Mutational analysis of a minibinder against a Rubinisphaera protein

The target is a carboxypeptidase regulatory-like domain-containing protein from Rubinisphaera.

Target sequence: MLWNVRGLCAVMALLWAIPGCGGGDNGPQTYQVSGLVTYAGKPVSSGRIAFLPPADAGGPSYLFELNEGRYTGEVSAGQKRVEIYGTFETGEMESDDTGEKQIPVLETLPDKYNQSSELEVTISEGNNEDVNFELE

Starting binder sequence: DDDDDDDDYYYFKKQIEQQMKKLEEEMEKFKKMGLKGRIRRKYEQFMEQQLKTLYFLYYRNFQ

Backbone model:
């Protein structure tokens, strides 16, 4: 069953692209942000990355899925706190019960990258490519 | 609609809710796949961790 994991994690749901453009501003201008998240040199297999306003400021927050460490989305400009949730491969393997192959062992990222995160980034006006996080 | 400018969290809340709903749908599809053994347990752990993340974000910001 090698081909259905991709369908489980890959979601391009454009159905909530709402045509109801109201008359009001719904928030600050956002800009494209994309990058790669690794832990100990390996992509974070699956997870989420959150961009939050600074602790003493208000403002919108953003949440994106990680797919093999990669994320893309739109975030307003300025300094952001970053929280990263997900799993990584430990390097260990275990046998599946079907007897076909070894499968990698996964563990969750440490709290210092999410619940207790001190990660920060500044989002520029314009495209923000290669906004990467190399976690250790 | 004029006192809603303090609702910076409204958009974030909707993102979390939409992702929770999508995750629930994926969990139903997973159950229908009939996977067994260690593969099933790994999928269950993976899904539970994702759901824990979404619940933590939801309750931290909107409880």
């Amino acid at each position: 069953m090698l081909w259905n994991v991709r369908g489980l994690c890959a979601v391009m749901a454009l159905l909530w692209a709402i045509p109801g453009c109201g008359g009001g501003d719904n928030g600050p201008q956002t800009y494209q942000v994309s990058g790669l998240v690794t832990y100990a040199g390996k992509p974070v297999s699956s997870g989420r990355i959150a961009f939050l306003p600074p602790a003493d400021a208000g403002g919108p927050s953003y949440l994106f899925e990680l797919n093999e460490g990669r994320y893309t989305g739109e975030v307003s400009a300025g300094q952001k706190r970053v929280e990263i949730y997900g799993t990584f491969e430990t390097g260990e393997m275990e046998s599946d019960d079907t007897g076909e192959k070894q499968i990698p062992v996964l563990e969750t990222l440490p709290d210092k990258y999410n619940q207790s995160s001190e990660l920060e980034v500044t989002i520029s006006e314009g495209n923000n490519e290669d906004v990467n996080f190399e976690l250790e | 609609d004029d006192d809603d400018d303090d609702d910076d969290y409204y958009y974030f809340k909707k993102q979390i809710e939409q992702q929770m709903k999508k995750l629930e749908e994926e969990m139903e599809k997973f159950k229908k796949m009939g996977l067994k053994g260690r593969i099933r347990r790994k999928y269950e752990q993976f899904m539970e961790q994702q759901l824990k993340t979404l619940y933590f974000l939801y309750y931290r910001n909107f409880q």

All structures and effects on binding are computed rather than measured, and reflect a structure prediction model's assessment of the interface.

The first variant carries F12→H, E26→L and R38→N. In the starting binder, F12 contacts target L52, S61, Y62 and L63, E26 has no consistent partner, and R38 engages the target's S95–D97 segment, forming a salt bridge with D97. Predicted binding is reduced, and the starting design remains the parent sequence. The variant cannot be placed reliably on the target. Lost hydrophobic contact or lost charge pairing could be responsible.

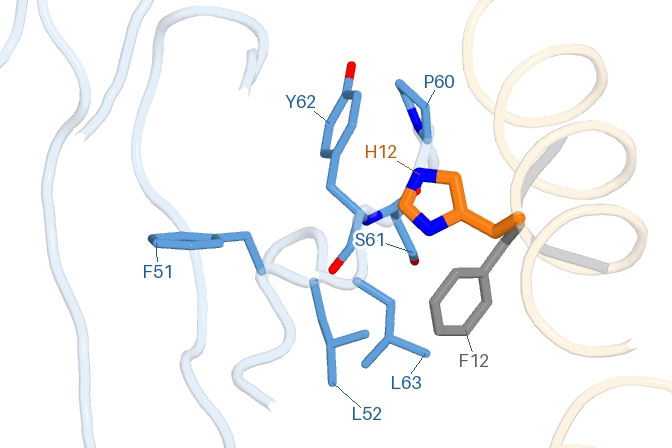
F12→H overlaid on the parent pose near target L52, S61, Y62 and L63, with the old side chain gray, the new one orange and target residues blue. These views use one predicted model apiece and draw its polar contacts as dashes; some don't hold up in repeat predictions, and the text doesn't count them.

K42→Y replaces a lysine in the binder's second helix that pairs with target E94. Predicted binding is improved, and this variant becomes the parent sequence. The pose shifts, with Y42 hydrogen bonding to target E89 and lying against I103, P104 and L106. Binder Q15 also gains a hydrogen bond to the target S61 backbone. Tyrosine probably suits this site because its ring covers a nonpolar patch while its hydroxyl reaches a carboxylate.

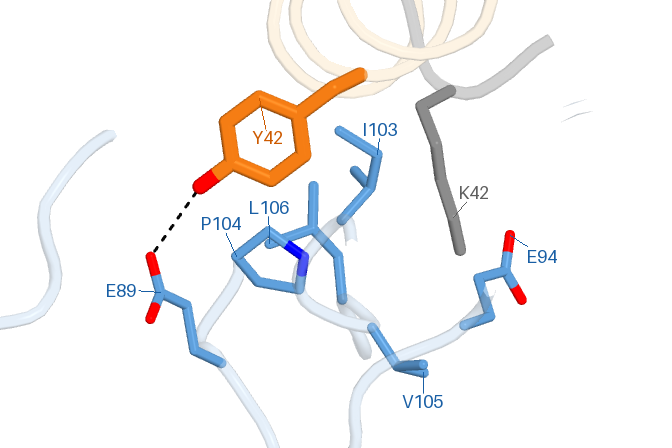
K42→Y beside target E89, E94, I103, P104 and L106.

R38→L alters the arginine that now touches target D96 and I103 and forms a salt bridge with D97. The modelled interaction gets much weaker, and the mutation is dropped. No dependable pose emerges, suggesting that a short, nonpolar side chain cannot replace a long cationic one beside this acidic loop.

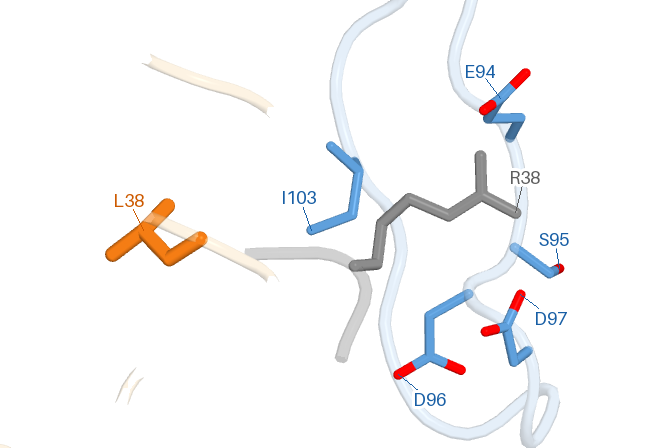
R38→L overlaid on the parent pose near target E94, D96, D97 and I103.

The next variant combines F12→Y, L57→V and R60→Q. In the parent, F12 meets target S61, Y62 and L63, L57 meets target L63 and Y85, and R60 pairs with target E83. Predicted affinity is far lower, so the parent is retained. The binder's placement is uncertain, and the added hydroxyl, the shortened hydrophobic side chain and the missing charge are all plausible causes.

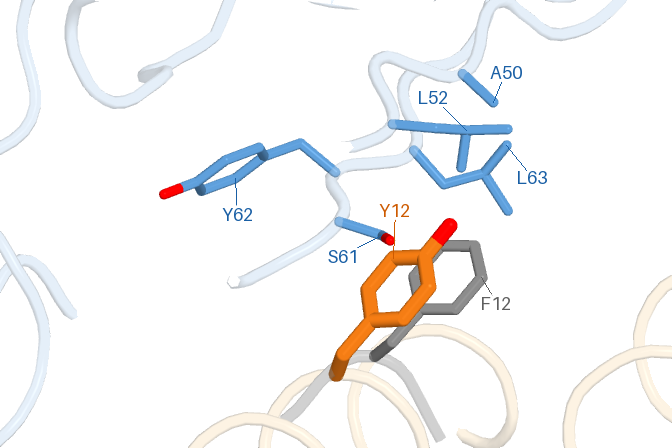
F12→Y overlaid on the parent pose near target L52, S61, Y62 and L63.

L57→F changes the leucine resting against target L63 and Y85. It is expected to hurt binding severely and is not kept. The complex is no longer well defined, possibly because a rigid ring is too bulky for the space leucine fills on these target strands.

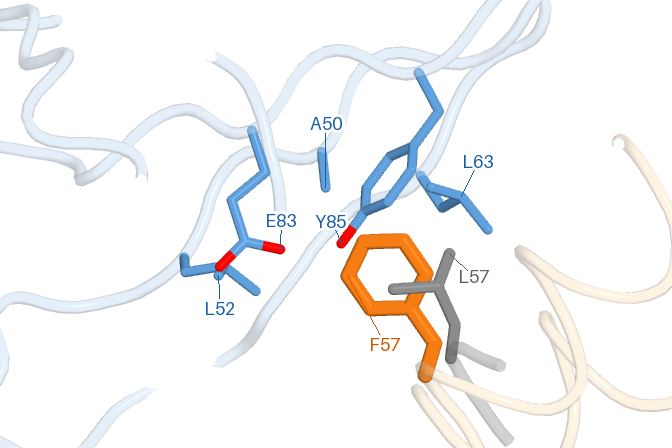
L57→F with target A50, L52, L63, E83 and Y85.

F56→L acts on the neighboring binder residue, which contacts target Y85 and Q115. Predicted binding is weaker, and F56 stays. Leucine reaches the same partners, although the distant hydrogen bond from binder Q15 to target S61 disappears. A broad aromatic face may cover target Y85 more effectively than a branched chain.

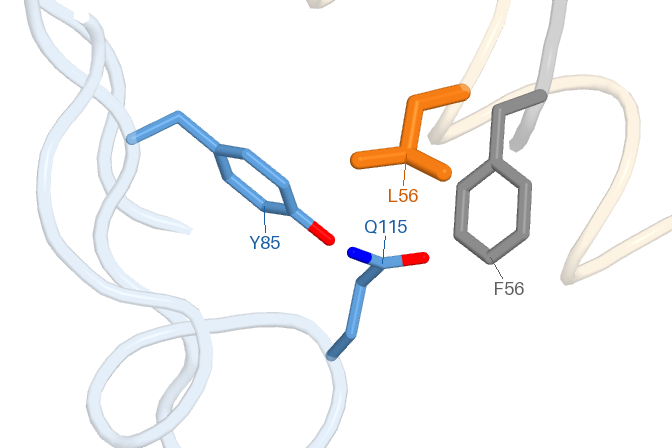
F56→L beside target Y85 and Q115.

D3→T is paired with L57→F. Binder D3 makes no lasting target contact, whereas L57 sits against target L63 and Y85. Predicted binding is greatly reduced, and neither mutation is retained. The pose is unresolved, as with L57→F alone, so that mutation is probably enough to explain the loss.

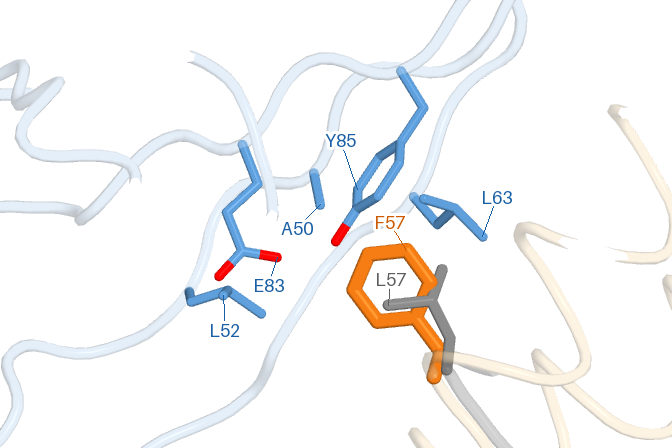
L57→F in the double mutant, with target L52, L63 and Y85.

F12→T puts a small polar residue in place of the ring that contacts target S61, Y62 and L63. Predicted affinity is much lower, and the parent stands. The model finds no convincing arrangement for the complex. This single mutation suggests that the first helix depends on a large hydrophobic anchor here, consistent with the earlier variants containing the more polar histidine and tyrosine.

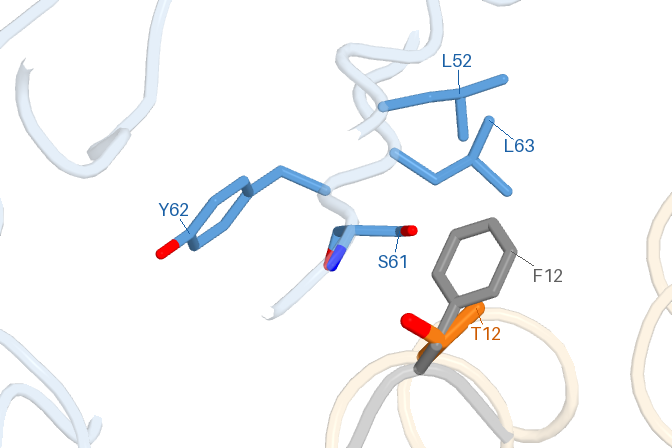
F12→T overlaid on the parent pose near target L52, S61, Y62 and L63.

Y11→A truncates a tyrosine that only grazes target S61. Predicted binding is essentially unchanged, and the mutation is not adopted. A11 has no regular partner, while binder R60 gains a hydrogen bond to target Y85. The tyrosine appears to contribute little in this pose.

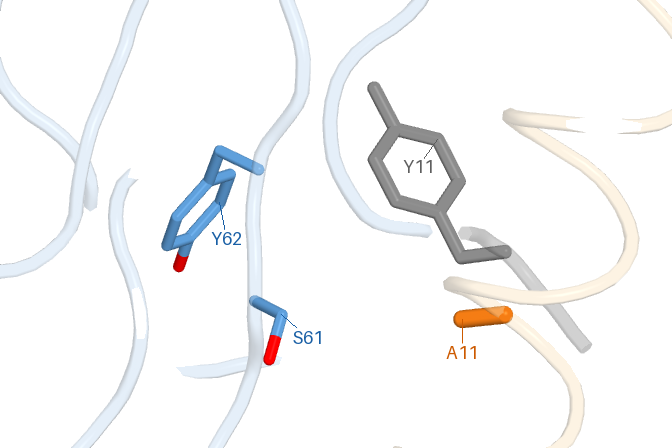
Y11→A near target S61 and Y62.

I39→D and Q49→S are introduced together. Binder I39 has no stable contact in the parent, and Q49 lies against target T87 and T108. Predicted affinity is about the same, so the parent is kept. D39 remains unengaged and S49 only brushes the two threonines, implying that close contact there is dispensable.

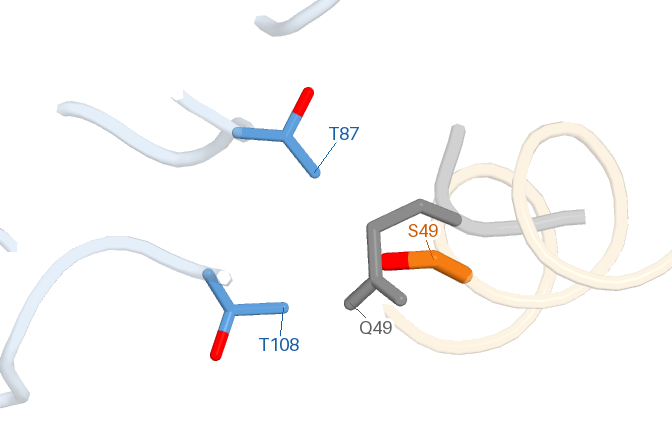
Q49→S near target T87 and T108.

Another variant carries K22→R, Q50→D and F56→V. Binder K22 pairs with target E65, Q50 hydrogen bonds to target S46 and R48, and F56 touches target Y85 and Q115. The modelled interaction gets weaker, and the set is discarded. No trustworthy pose is available to interpret. Losing the ring at binder position 56 may contribute, given F56→L, but the other mutations could also matter.

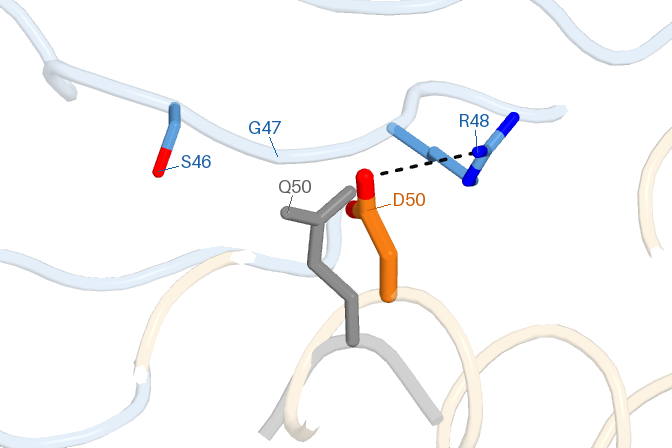
Q50→D with target S46, G47 and R48.

I39→L and Q50→S change the unengaged isoleucine and the glutamine bonded to target S46 and R48. Predicted binding is much stronger, and both enter the parent sequence. In a shifted pose, L39 reaches target W3 and I103, S50 keeps a hydrogen bond to target R48, and binder F46 gains contact with target S45. Leucine may extend the nonpolar contact around binder Y42, or serine may let the helix settle differently, but their contributions cannot be separated.

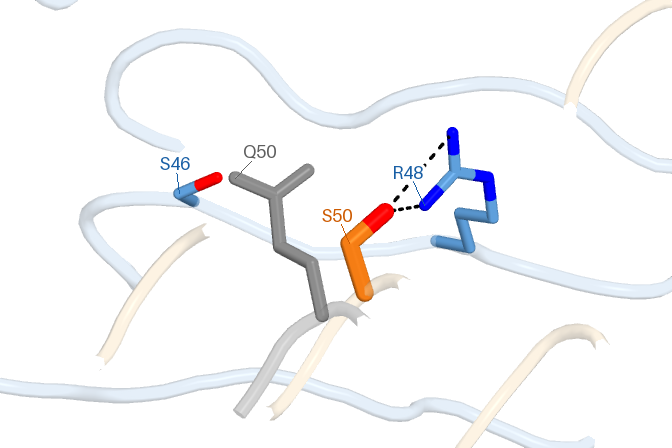
Q50→S beside target S46 and R48.

Y11→F, S50→N and F56→Y follow. In the new parent, Y11 touches target C21, S50 bonds to target R48, and F56 contacts target Y85 and Q115. Predicted affinity is higher, and all three are carried forward. F11 lies against target P60 and Y62, N50 bonds to both target S46 and R48, and Y56 preserves the contacts of phenylalanine. Better ring packing or the added hydrogen bond could explain the gain, though no mutation is isolated.

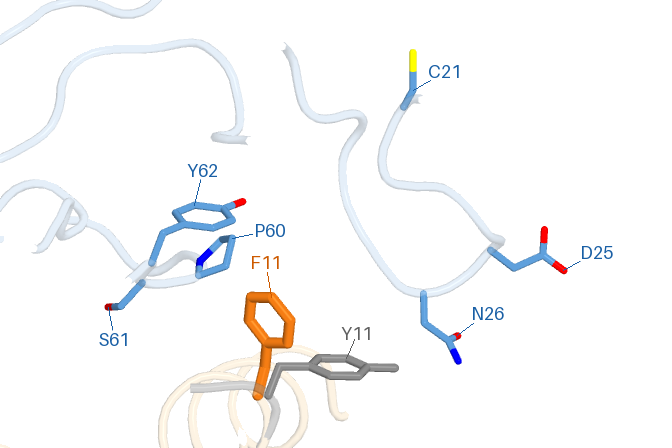
Y11→F with target C21, P60, S61 and Y62.

T53→V exchanges a hydroxyl for a methyl group on a residue that contacts target R48 and Y85. Predicted binding is sharply reduced, and T53 is retained. Valine still meets target Y85 but loses R48, and binder F46 loses target S45. Because the two side chains are similar in shape, polarity beside the charged arginine is probably what matters, although no hydrogen bond from T53 is modelled.

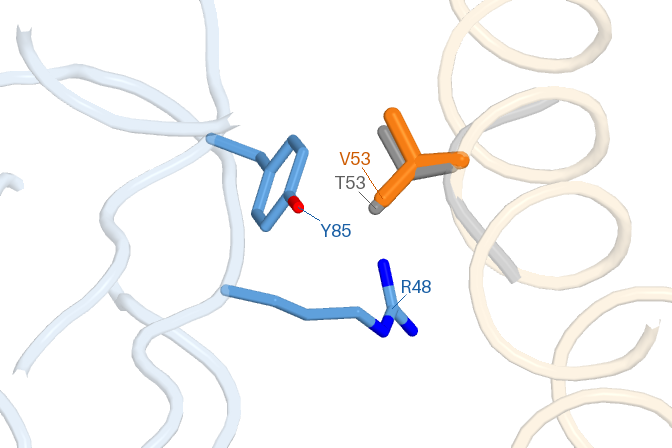
T53→V beside target R48 and Y85.

F46→K replaces a ring that contacts target S45, S46, T87 and L106. The mutation is expected to help binding and joins the parent sequence. K46 keeps only target S46 and L106, and binder N50 loses its bond to target R48, so the contacts do not explain the gain. A positive charge may suit this generally acidic target, but no new salt bridge appears.

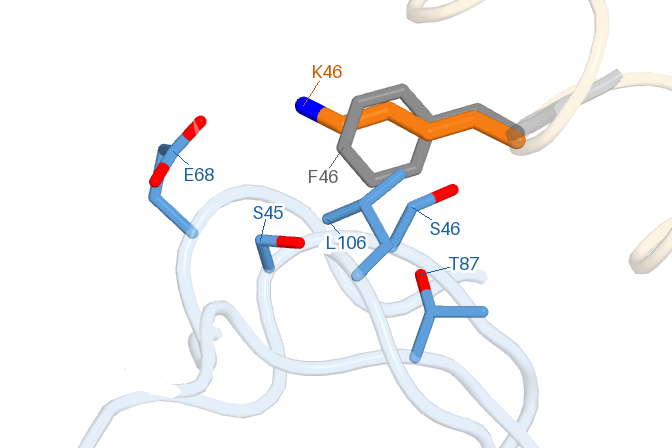
F46→K with target S45, S46, E68, T87 and L106.

Q15→L is combined with Y42→R. Binder Q15 hydrogen bonds to the target backbone at S61 and L63, while Y42 bonds to target E89 and covers I103, P104 and L106. Predicted binding is far weaker, and both are rejected. The pose moves, with L15 touching target Y62 and L63 without hydrogen bonds, and R42 pairing with target E89 but leaving the nonpolar patch. Either loss could outweigh the new salt bridge.

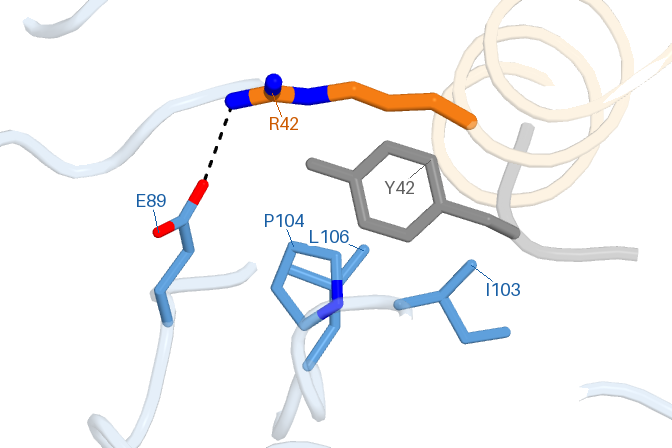
Y42→R with target E89, I103, P104 and L106.

N50→Q restores the original glutamine in place of an asparagine bonded to target S46. The modelled interaction holds roughly steady, and N50 stays. Q50 bonds to target R48 instead, suggesting that either polar partner serves about equally well.

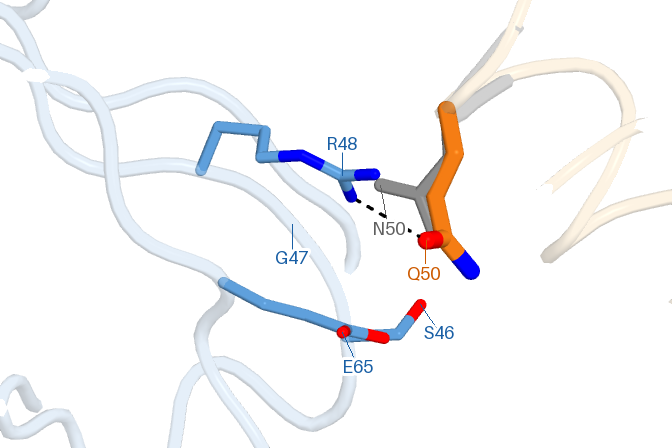
N50→Q with target S46, G47, R48 and E65.

I16→W enlarges a residue in marginal contact with target L63. Predicted binding is effectively unchanged, and the parent is kept. The tryptophan finds no persistent partner, and binder F12 trades target L52 for L63. The added bulk probably lies outside the interface.

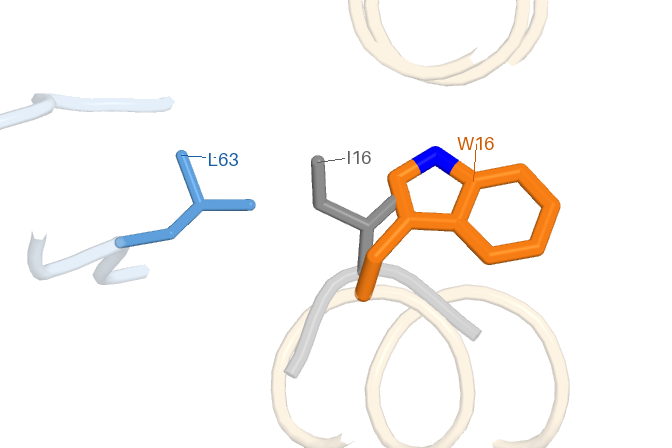
I16→W near target L63.

The best design overall is the parent sequence established by F46→K. It differs from the start by Y11→F, I39→L, K42→Y, F46→K, Q50→N and F56→Y, and has much stronger predicted binding and a confidently modelled interface.

Final binder sequence: DDDDDDDDYYFFKKQIEQQMKKLEEEMEKFKKMGLKGRLRRYYEQKMEQNLKTLYYLYYRNFQ

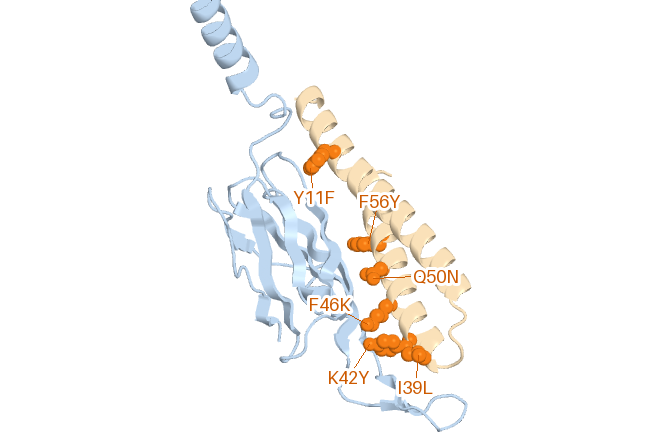
The final complex, with the target pale blue, the binder pale orange and side chains that differ from the start shown as orange spheres.

The predictions favor a binder with closely fitted hydrophobic anchors flanked by polar contacts. On the first helix, this means phenylalanine at position 12 against target L52 and S61, with Q15 and Q19 bonding to the target backbone. On the second, it means arginine at 38 beside the acidic target E94–D97 segment, tyrosine at 42 spanning target E89 and the nonpolar patch, threonine at 53 beside target R48, and an aromatic residue at 56 and leucine at 57 around target Y85. Binder K22 and R60 add salt bridges to target E65 and E83, though neither is tested alone.

Lysine is favored over phenylalanine at binder position 46, and position 50 accommodates neutral hydrogen-bonding residues. Binder F11 and L39 are supported only in combination with other mutations, while positions 16 and 49 appear tolerant. The predictions argue against removing the ring at 12 or 56, replacing the charge at 38 with leucine, enlarging 57 to phenylalanine, or making 53 nonpolar.